Biochemist: The starting design is a nanobody against a PadR family transcriptional regulator from Microbacteriaceae.

The nanobody: QVQLVESGGGLVQAGGSLRLSCAVSGRGVTILDVGWFRQAPGKEREFVATIDWIPGVTLYADSVKGRFTISRDTAKNMVFLQMNSLKIEDTALYYCAVEALPDDDSEDADRAKVYWGQGTQVTVSS

The target: MDYDLVMKSDSSSSDWSRAAMLLLLLHHLSRAPNHGYGLMDLLRAQGFDVKGATVYPQLSKLQGEGLIRSEWHAPESGPARKVMTITPAGEARLSELLQHWASFQDRLDAALGRNITEGEAR

Backbone model:
């Protein structure tokens, strides 16, 4: 998969990155609760060039839509942190996003004449 | 440095009202989430209310739901807590807390941090 073409910057590149970011944030939270910087580390390890100024507002949007929930862990001493957990609505949205992505990918491949999935070796 | 200044605490009779304010200042701060917490003597600090800076989704502790309203003014970097129908058990030191991204020039510009105010005392008398 050549994600570098999708992640290279121009104005249309940011639309692709935003859609992928929402899917990936929900994906990682479906596996385990996490903090915002932990999620950024996971995305960067997968080759996505993300910034806090982009990721944190998306997490707030997901919370506002009820797809994740968060709790402040505010101990008497030591740093406070916000832990996020996916909700059942978020799990459903993740499933929808994966289905829509697969359909979009198939339609785009067909339109571009790229039928490489089943007939081609891996 | 991010600084938080609470105001509006004081003495009030049960059934009365108070409005707490929190001013958030700091160079290049990007506010993500804000909240009010409280601590009564001999008790652990407890959550009261939070509001996302954008889009402004609120969450309340069950003990204050319907009586307290959190709001914010994004143009002035202000957070408010309107406290109505106050009860003696609402007596506590009230803290403003802010989750924010520091200035992009800092070492950890991508890591949100939580900042706390010094607190403002609310005392509810019978």

Numbering runs sequentially along each chain, without an antibody scheme. How does the design sit?

Structural biologist: Every structure and outcome here is computed, so however plausible, none is a measurement. The binder gathers around two aromatic target residues. Its D33, F37, A97, E99 and V114 surround W72, while its L32, L101 and A112 lie against Y56. Binder D33 and E99 form salt bridges with target K82, and binder D110 forms one with target R44.

Biochemist: Take P to R at position 55, A to N at 97, D to P at 110 and R to Q at 111. How does that mutant fare?

Structural biologist: It ranks lower, so the starting design remains the incumbent, our best so far. No reliable pose emerges. Proline cannot keep D110's salt bridge to target R44, but any of the four replacements could be responsible.

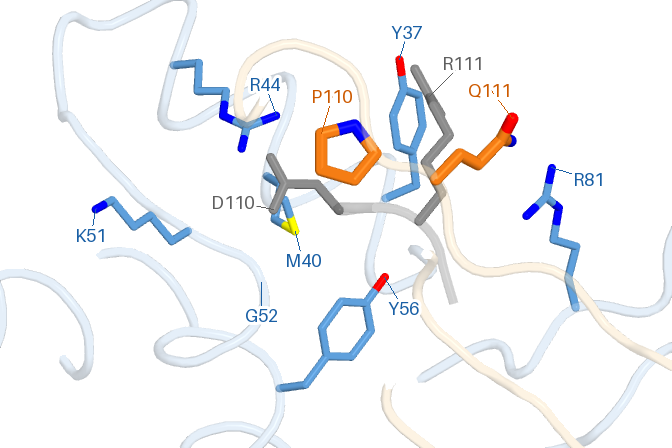
D to P at position 110 and R to Q at 111, with old side chains gray, new ones orange and target residues, including Y37 and R44, blue. Each close-up shows one of several predicted models, with close polar atoms joined by dashes; the text counts only contacts that most of the models share.

Biochemist: What about P to G at position 55?

Structural biologist: That ranks higher and becomes the incumbent. The CDR2 proline only grazes target S60, whereas glycine makes a backbone hydrogen bond to it. Binder D52 also switches its hydrogen bond from target Q63 to S60. A more flexible backbone may let the loop settle there.

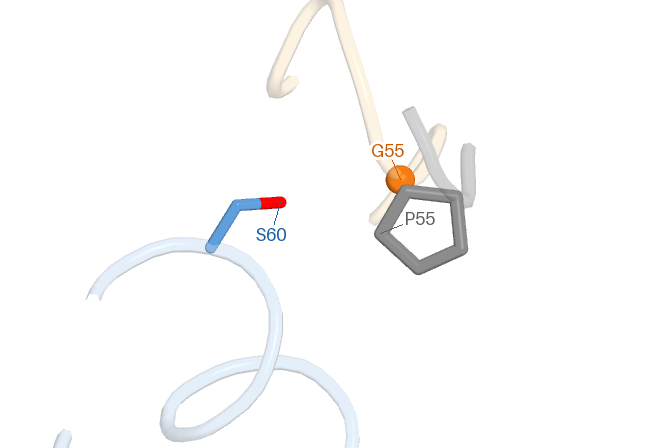
P to G at position 55, beside target S60.

Biochemist: And E to M at position 99?

Structural biologist: It is predicted to bind better and is carried forward. Both CDR3 side chains touch target W72 and K82, but methionine probably gives the indole ring a better nonpolar neighbour. Binder F47 and T50 now engage W72, and L59 reaches target S70, although some contacts go, including binder D33's hydrogen bond to W72.

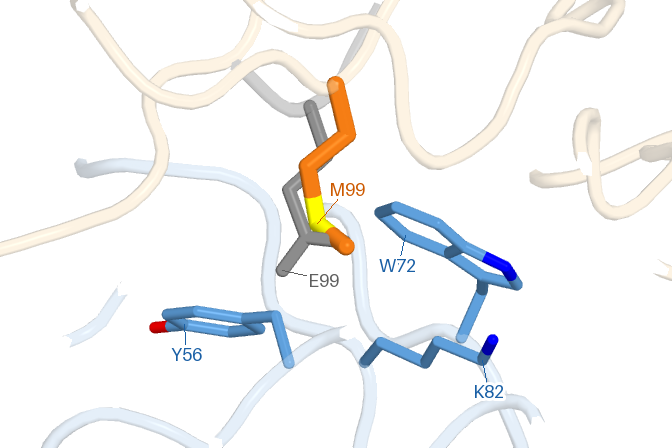
E to M at position 99, with target Y56, W72 and K82.

Biochemist: What does A to G at position 100 do?

Structural biologist: It is predicted to be harmless, ranking about level, and the incumbent stays. Neither residue at this CDR3 position makes steady contact with the target, which may explain the indifference.

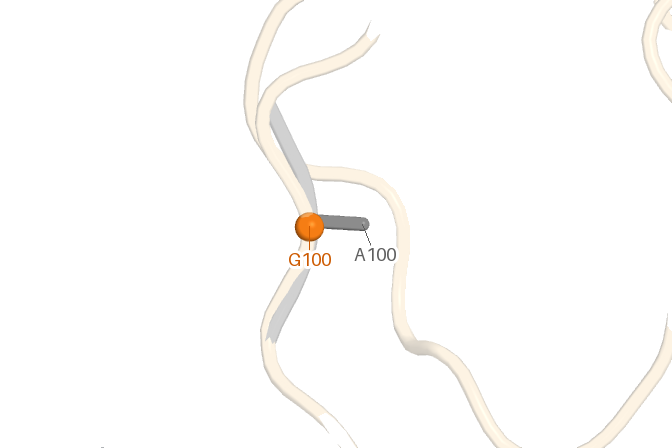
A to G at position 100, with no target residue near enough to draw.

Biochemist: Suppose we combine D to M at position 33, L to Q at 101, D to V at 110 and R to H at 111?

Structural biologist: The mutant ranks far lower and cannot be placed with confidence. It removes the charge that pairs with target K82 and puts a polar group where leucine meets target G52, A53 and Y56. Both are plausible costs, though neither is isolated here.

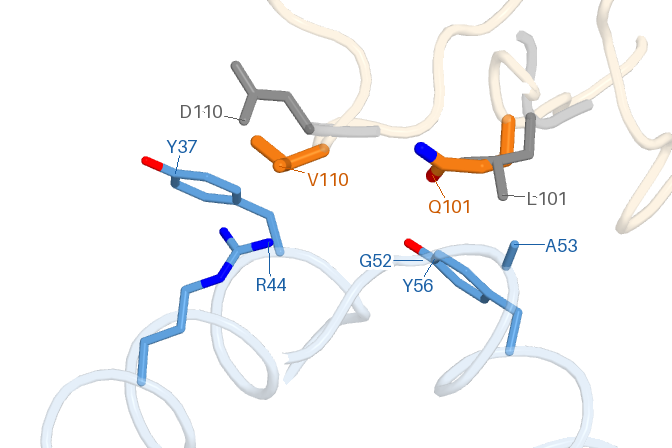
D to V at position 110 and L to Q at 101, with target Y37, R44, G52, A53 and Y56.

Biochemist: How about L to R at position 32, D to N at 33, L to M at 101 and A to G at 112?

Structural biologist: That is far inferior by the score, and its pose is uncertain. In the incumbent, L32, L101 and A112 all touch target Y56, while D33 pairs with target K82. Disturbing both patches together may be too much.

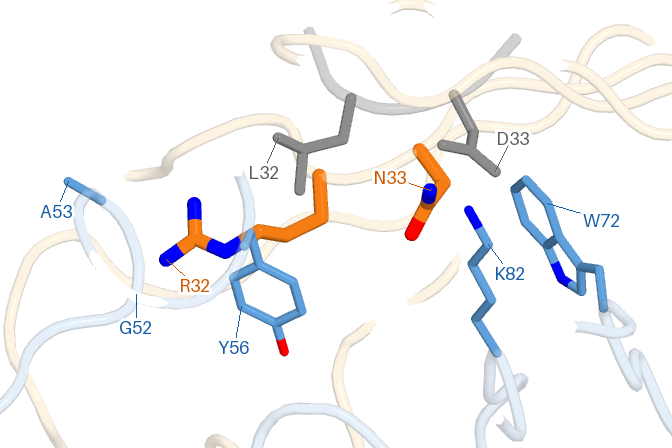
D to N at position 33 and L to R at 32, near target Y56, W72 and K82.

Biochemist: And V to T at position 57, A to G at 109, D to N at 110 and R to E at 111?

Structural biologist: Together they are predicted to be helpful, and all four enter the incumbent. In CDR3, D110 by now only brushes the target, whereas N110 hydrogen bonds to target R44 and the backbone of G52. Binder position 57 still meets target Q63, 111 still meets target Y37, and 109 has no steady partner. The amide's bonds offer an attractive explanation, but the credit belongs to the set.

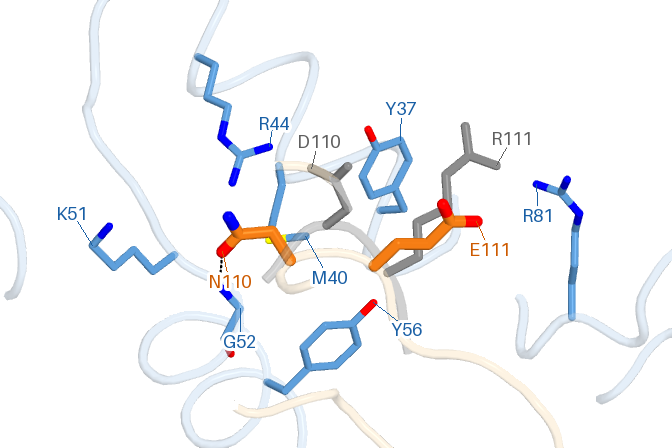
D to N at position 110 and R to E at 111, near target Y37, R44 and G52.

Biochemist: What happens with L to D at position 101?

Structural biologist: It is predicted to bind far worse. Leucine covers target G52, A53 and Y56; aspartate keeps only Y56, and the whole pose shifts. A short, charged side chain probably suits this helical surface poorly, since burying it means giving up water.

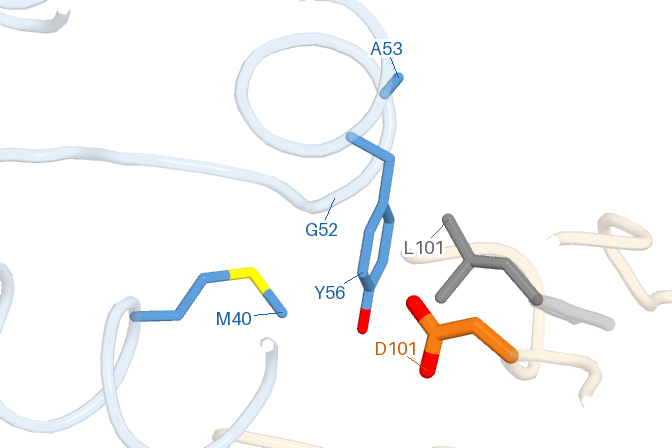
L to D at position 101, with target M40, G52, A53 and Y56.

Biochemist: Consider T to N at position 50, G to D at 55, A to I at 112 and V to A at 114.

Structural biologist: This mutant ranks far lower. Binder position 50 loses its hydrogen bond to target W72, and the shortened 114 leaves W72 and scarcely reaches target A80. Binder I112 brings more bulk against target Y56, while D55 only skims the surface. Their separate costs are unclear.

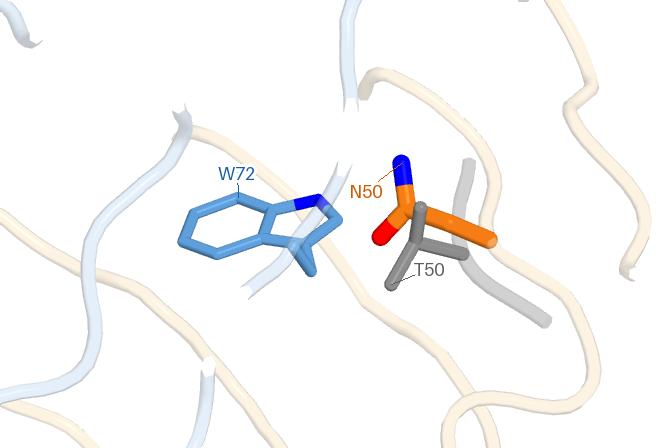
T to N at position 50, beside target W72.

Biochemist: And T to Q at position 50 alone?

Structural biologist: It is inferior by the score. Glutamine still touches target W72 and hydrogen bonds to the backbone of S70 and W72, but binder F47, L59 and W116 lose their contacts. The longer side chain may gain its bonds at the expense of the surrounding fit.

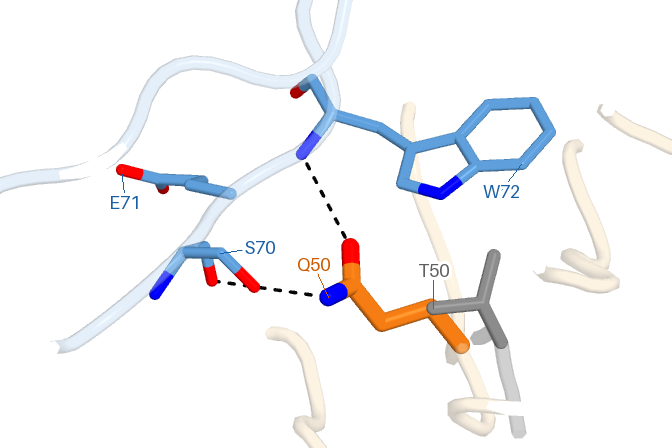
T to Q at position 50, with target S70, E71 and W72.

Biochemist: What of D to Y at position 33, T to V at 50, M to K at 99 and V to F at 114?

Structural biologist: The combination is predicted to be very harmful, and it yields no dependable pose. All four original residues touch target W72. Crowding that ring, or losing the polar bonds to it and to target K82, could account for the result.

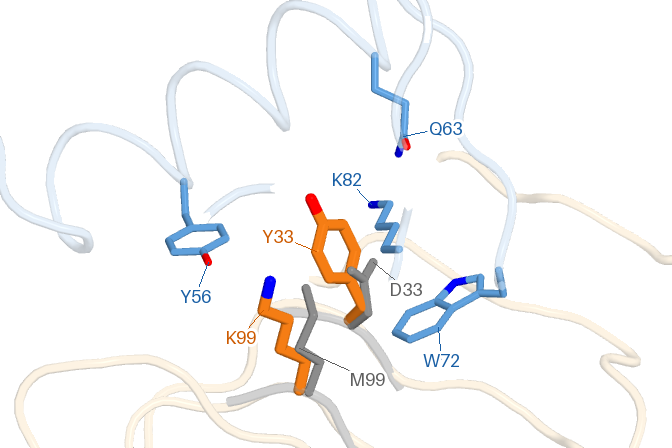
D to Y at position 33 and M to K at 99, laid onto the incumbent's pose, with target Y56, Q63, W72 and K82.

Biochemist: How does N to W at position 110 fare?

Structural biologist: It ranks far lower. Tryptophan spreads across target Y37, M40, R44, V50 and K51, but gives up asparagine's hydrogen bonds to R44 and G52. Binder F47, T50 and L59 also lose interactions. A compact polar group seems to serve better here than broad coverage.

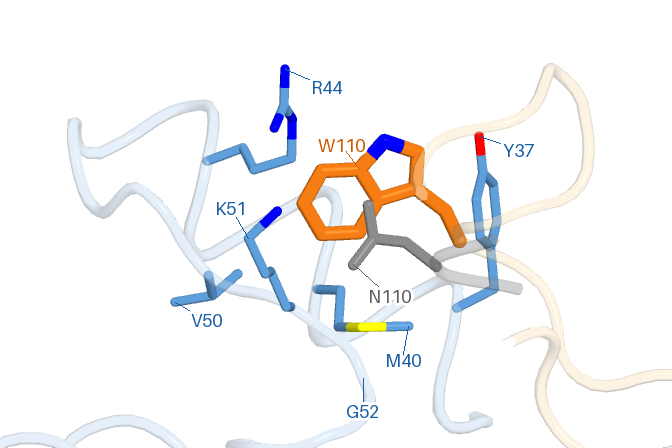
N to W at position 110, with target Y37, M40, R44, V50, K51 and G52.

Biochemist: And M to E at position 99?

Structural biologist: Restoring glutamate is predicted to be harmful. It touches target K82 as well as W72, yet the interactions of binder F47, T50 and L59 that arrive with methionine disappear again. The preference for methionine thus holds in two backgrounds.

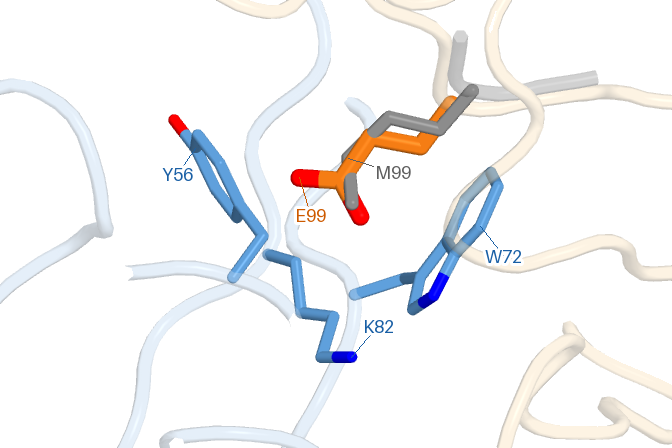
M to E at position 99, with target Y56, W72 and K82.

Biochemist: What about A to L at position 112?

Structural biologist: The mutant is predicted to bind far worse. Either residue rests against target Y56, but with leucine, binder F47 and T50 lose interactions with target W72, and L59 leaves target S70. I infer that the extra bulk changes how the binder seats.

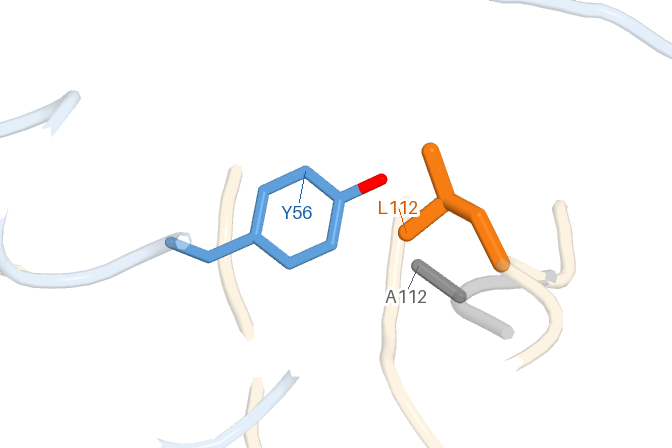
A to L at position 112, beside target Y56.

Biochemist: And T to R at position 57?

Structural biologist: By the score, it is far inferior. Threonine simply leans on target Q63, while arginine contacts Q63 and G64 and hydrogen bonds to their backbone. Other contacts rearrange, costing the hydrogen bonds from binder T50 to target W72 and binder D52 to target S60. Those losses may outweigh the local gains.

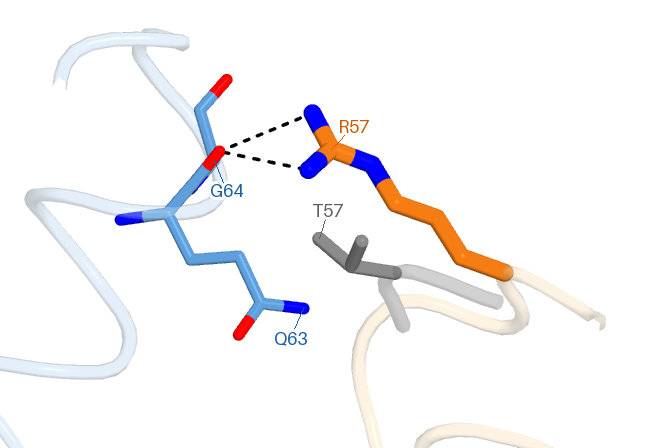
T to R at position 57, with target Q63 and G64.

Biochemist: What does D to E at position 52 give?

Structural biologist: It ranks about the same, so the incumbent keeps aspartate. Glutamate retains the hydrogen bond to target S60, adds one to Q63 and forms a salt bridge with K82. The contacts do not explain why this brings no advantage.

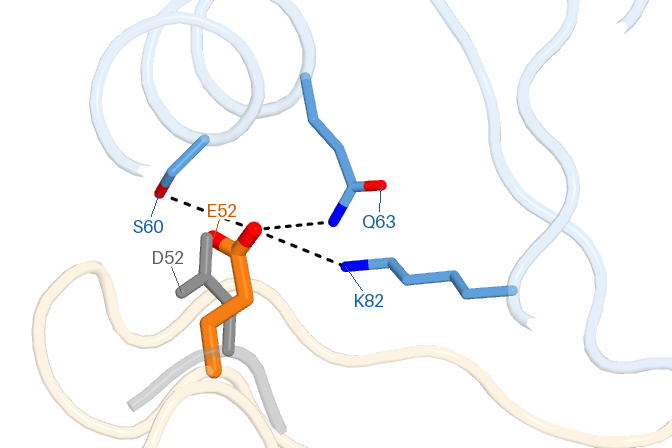
D to E at position 52, with target S60, Q63 and K82.

Biochemist: How about A to V at position 112?

Structural biologist: That ranks lower. Valine still meets target Y56, but binder E111 loses target Y37 and binder V114 loses target W72. Taken with leucine's larger penalty, this suggests little room beyond a methyl group.

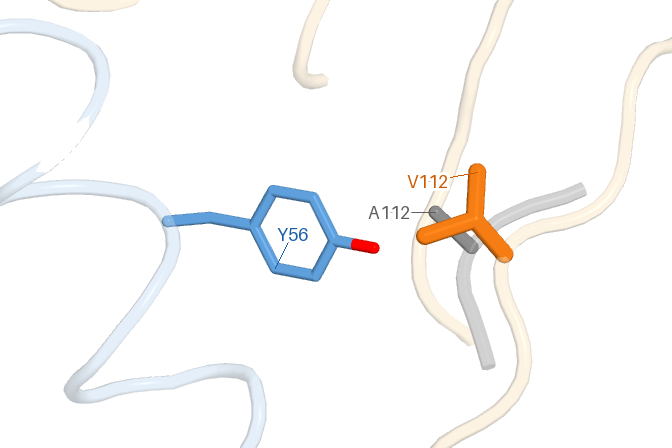
A to V at position 112, beside target Y56.

Biochemist: And D to S at position 33?

Structural biologist: The replacement is predicted to be strongly harmful. The CDR1 aspartate lies against target W72 and K82 and forms a salt bridge with the lysine; serine makes only glancing contact with W72. Both charge and reach probably matter.

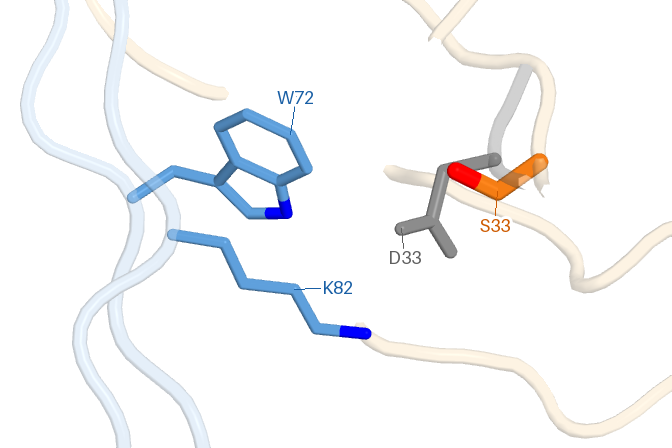
D to S at position 33, with target W72 and K82.

Biochemist: Which design comes out best overall?

Structural biologist: The incumbent carrying P to G at position 55, V to T at 57, E to M at 99, A to G at 109, D to N at 110 and R to E at 111. It ranks far higher than the start, and its interface is predicted with confidence.

Its sequence: QVQLVESGGGLVQAGGSLRLSCAVSGRGVTILDVGWFRQAPGKEREFVATIDWIGGTTLYADSVKGRFTISRDTAKNMVFLQMNSLKIEDTALYYCAVMALPDDDSEDGNEAKVYWGQGTQVTVSS

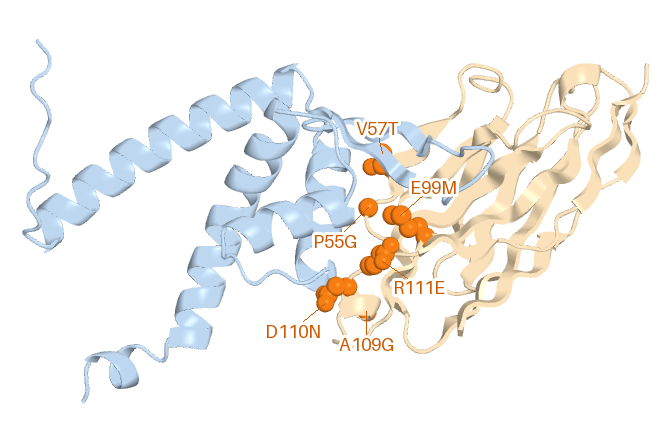
The whole final complex, with the target pale blue, the binder pale orange and side chains that differ from the start as orange spheres.

Biochemist: So what does this target want from a binder?

Structural biologist: The predictions favor a close fit around its W72 and Y56. At W72, they favor binder aspartate at 33, paired with target K82, a compact hydrogen-bonding threonine at 50, and methionine over glutamate at 99. Binder F37, F47 and V114 complete the nonpolar surround. At target Y56, they favor hydrophobic leucine at binder position 101 and small alanine at 112, with L32 alongside.

Around those patches, the preferred binder has glycine at 55 near target S60, either acidic residue at 52, threonine over arginine at 57, and asparagine at 110 bonding to target R44 and G52.

The predictions argue against removing the acid at 33, putting one at 101, or adding bulk at 50, 57, 110 or 112. Extra contacts alone are a poor guide, since several larger side chains touch more of the target while the design ranks lower.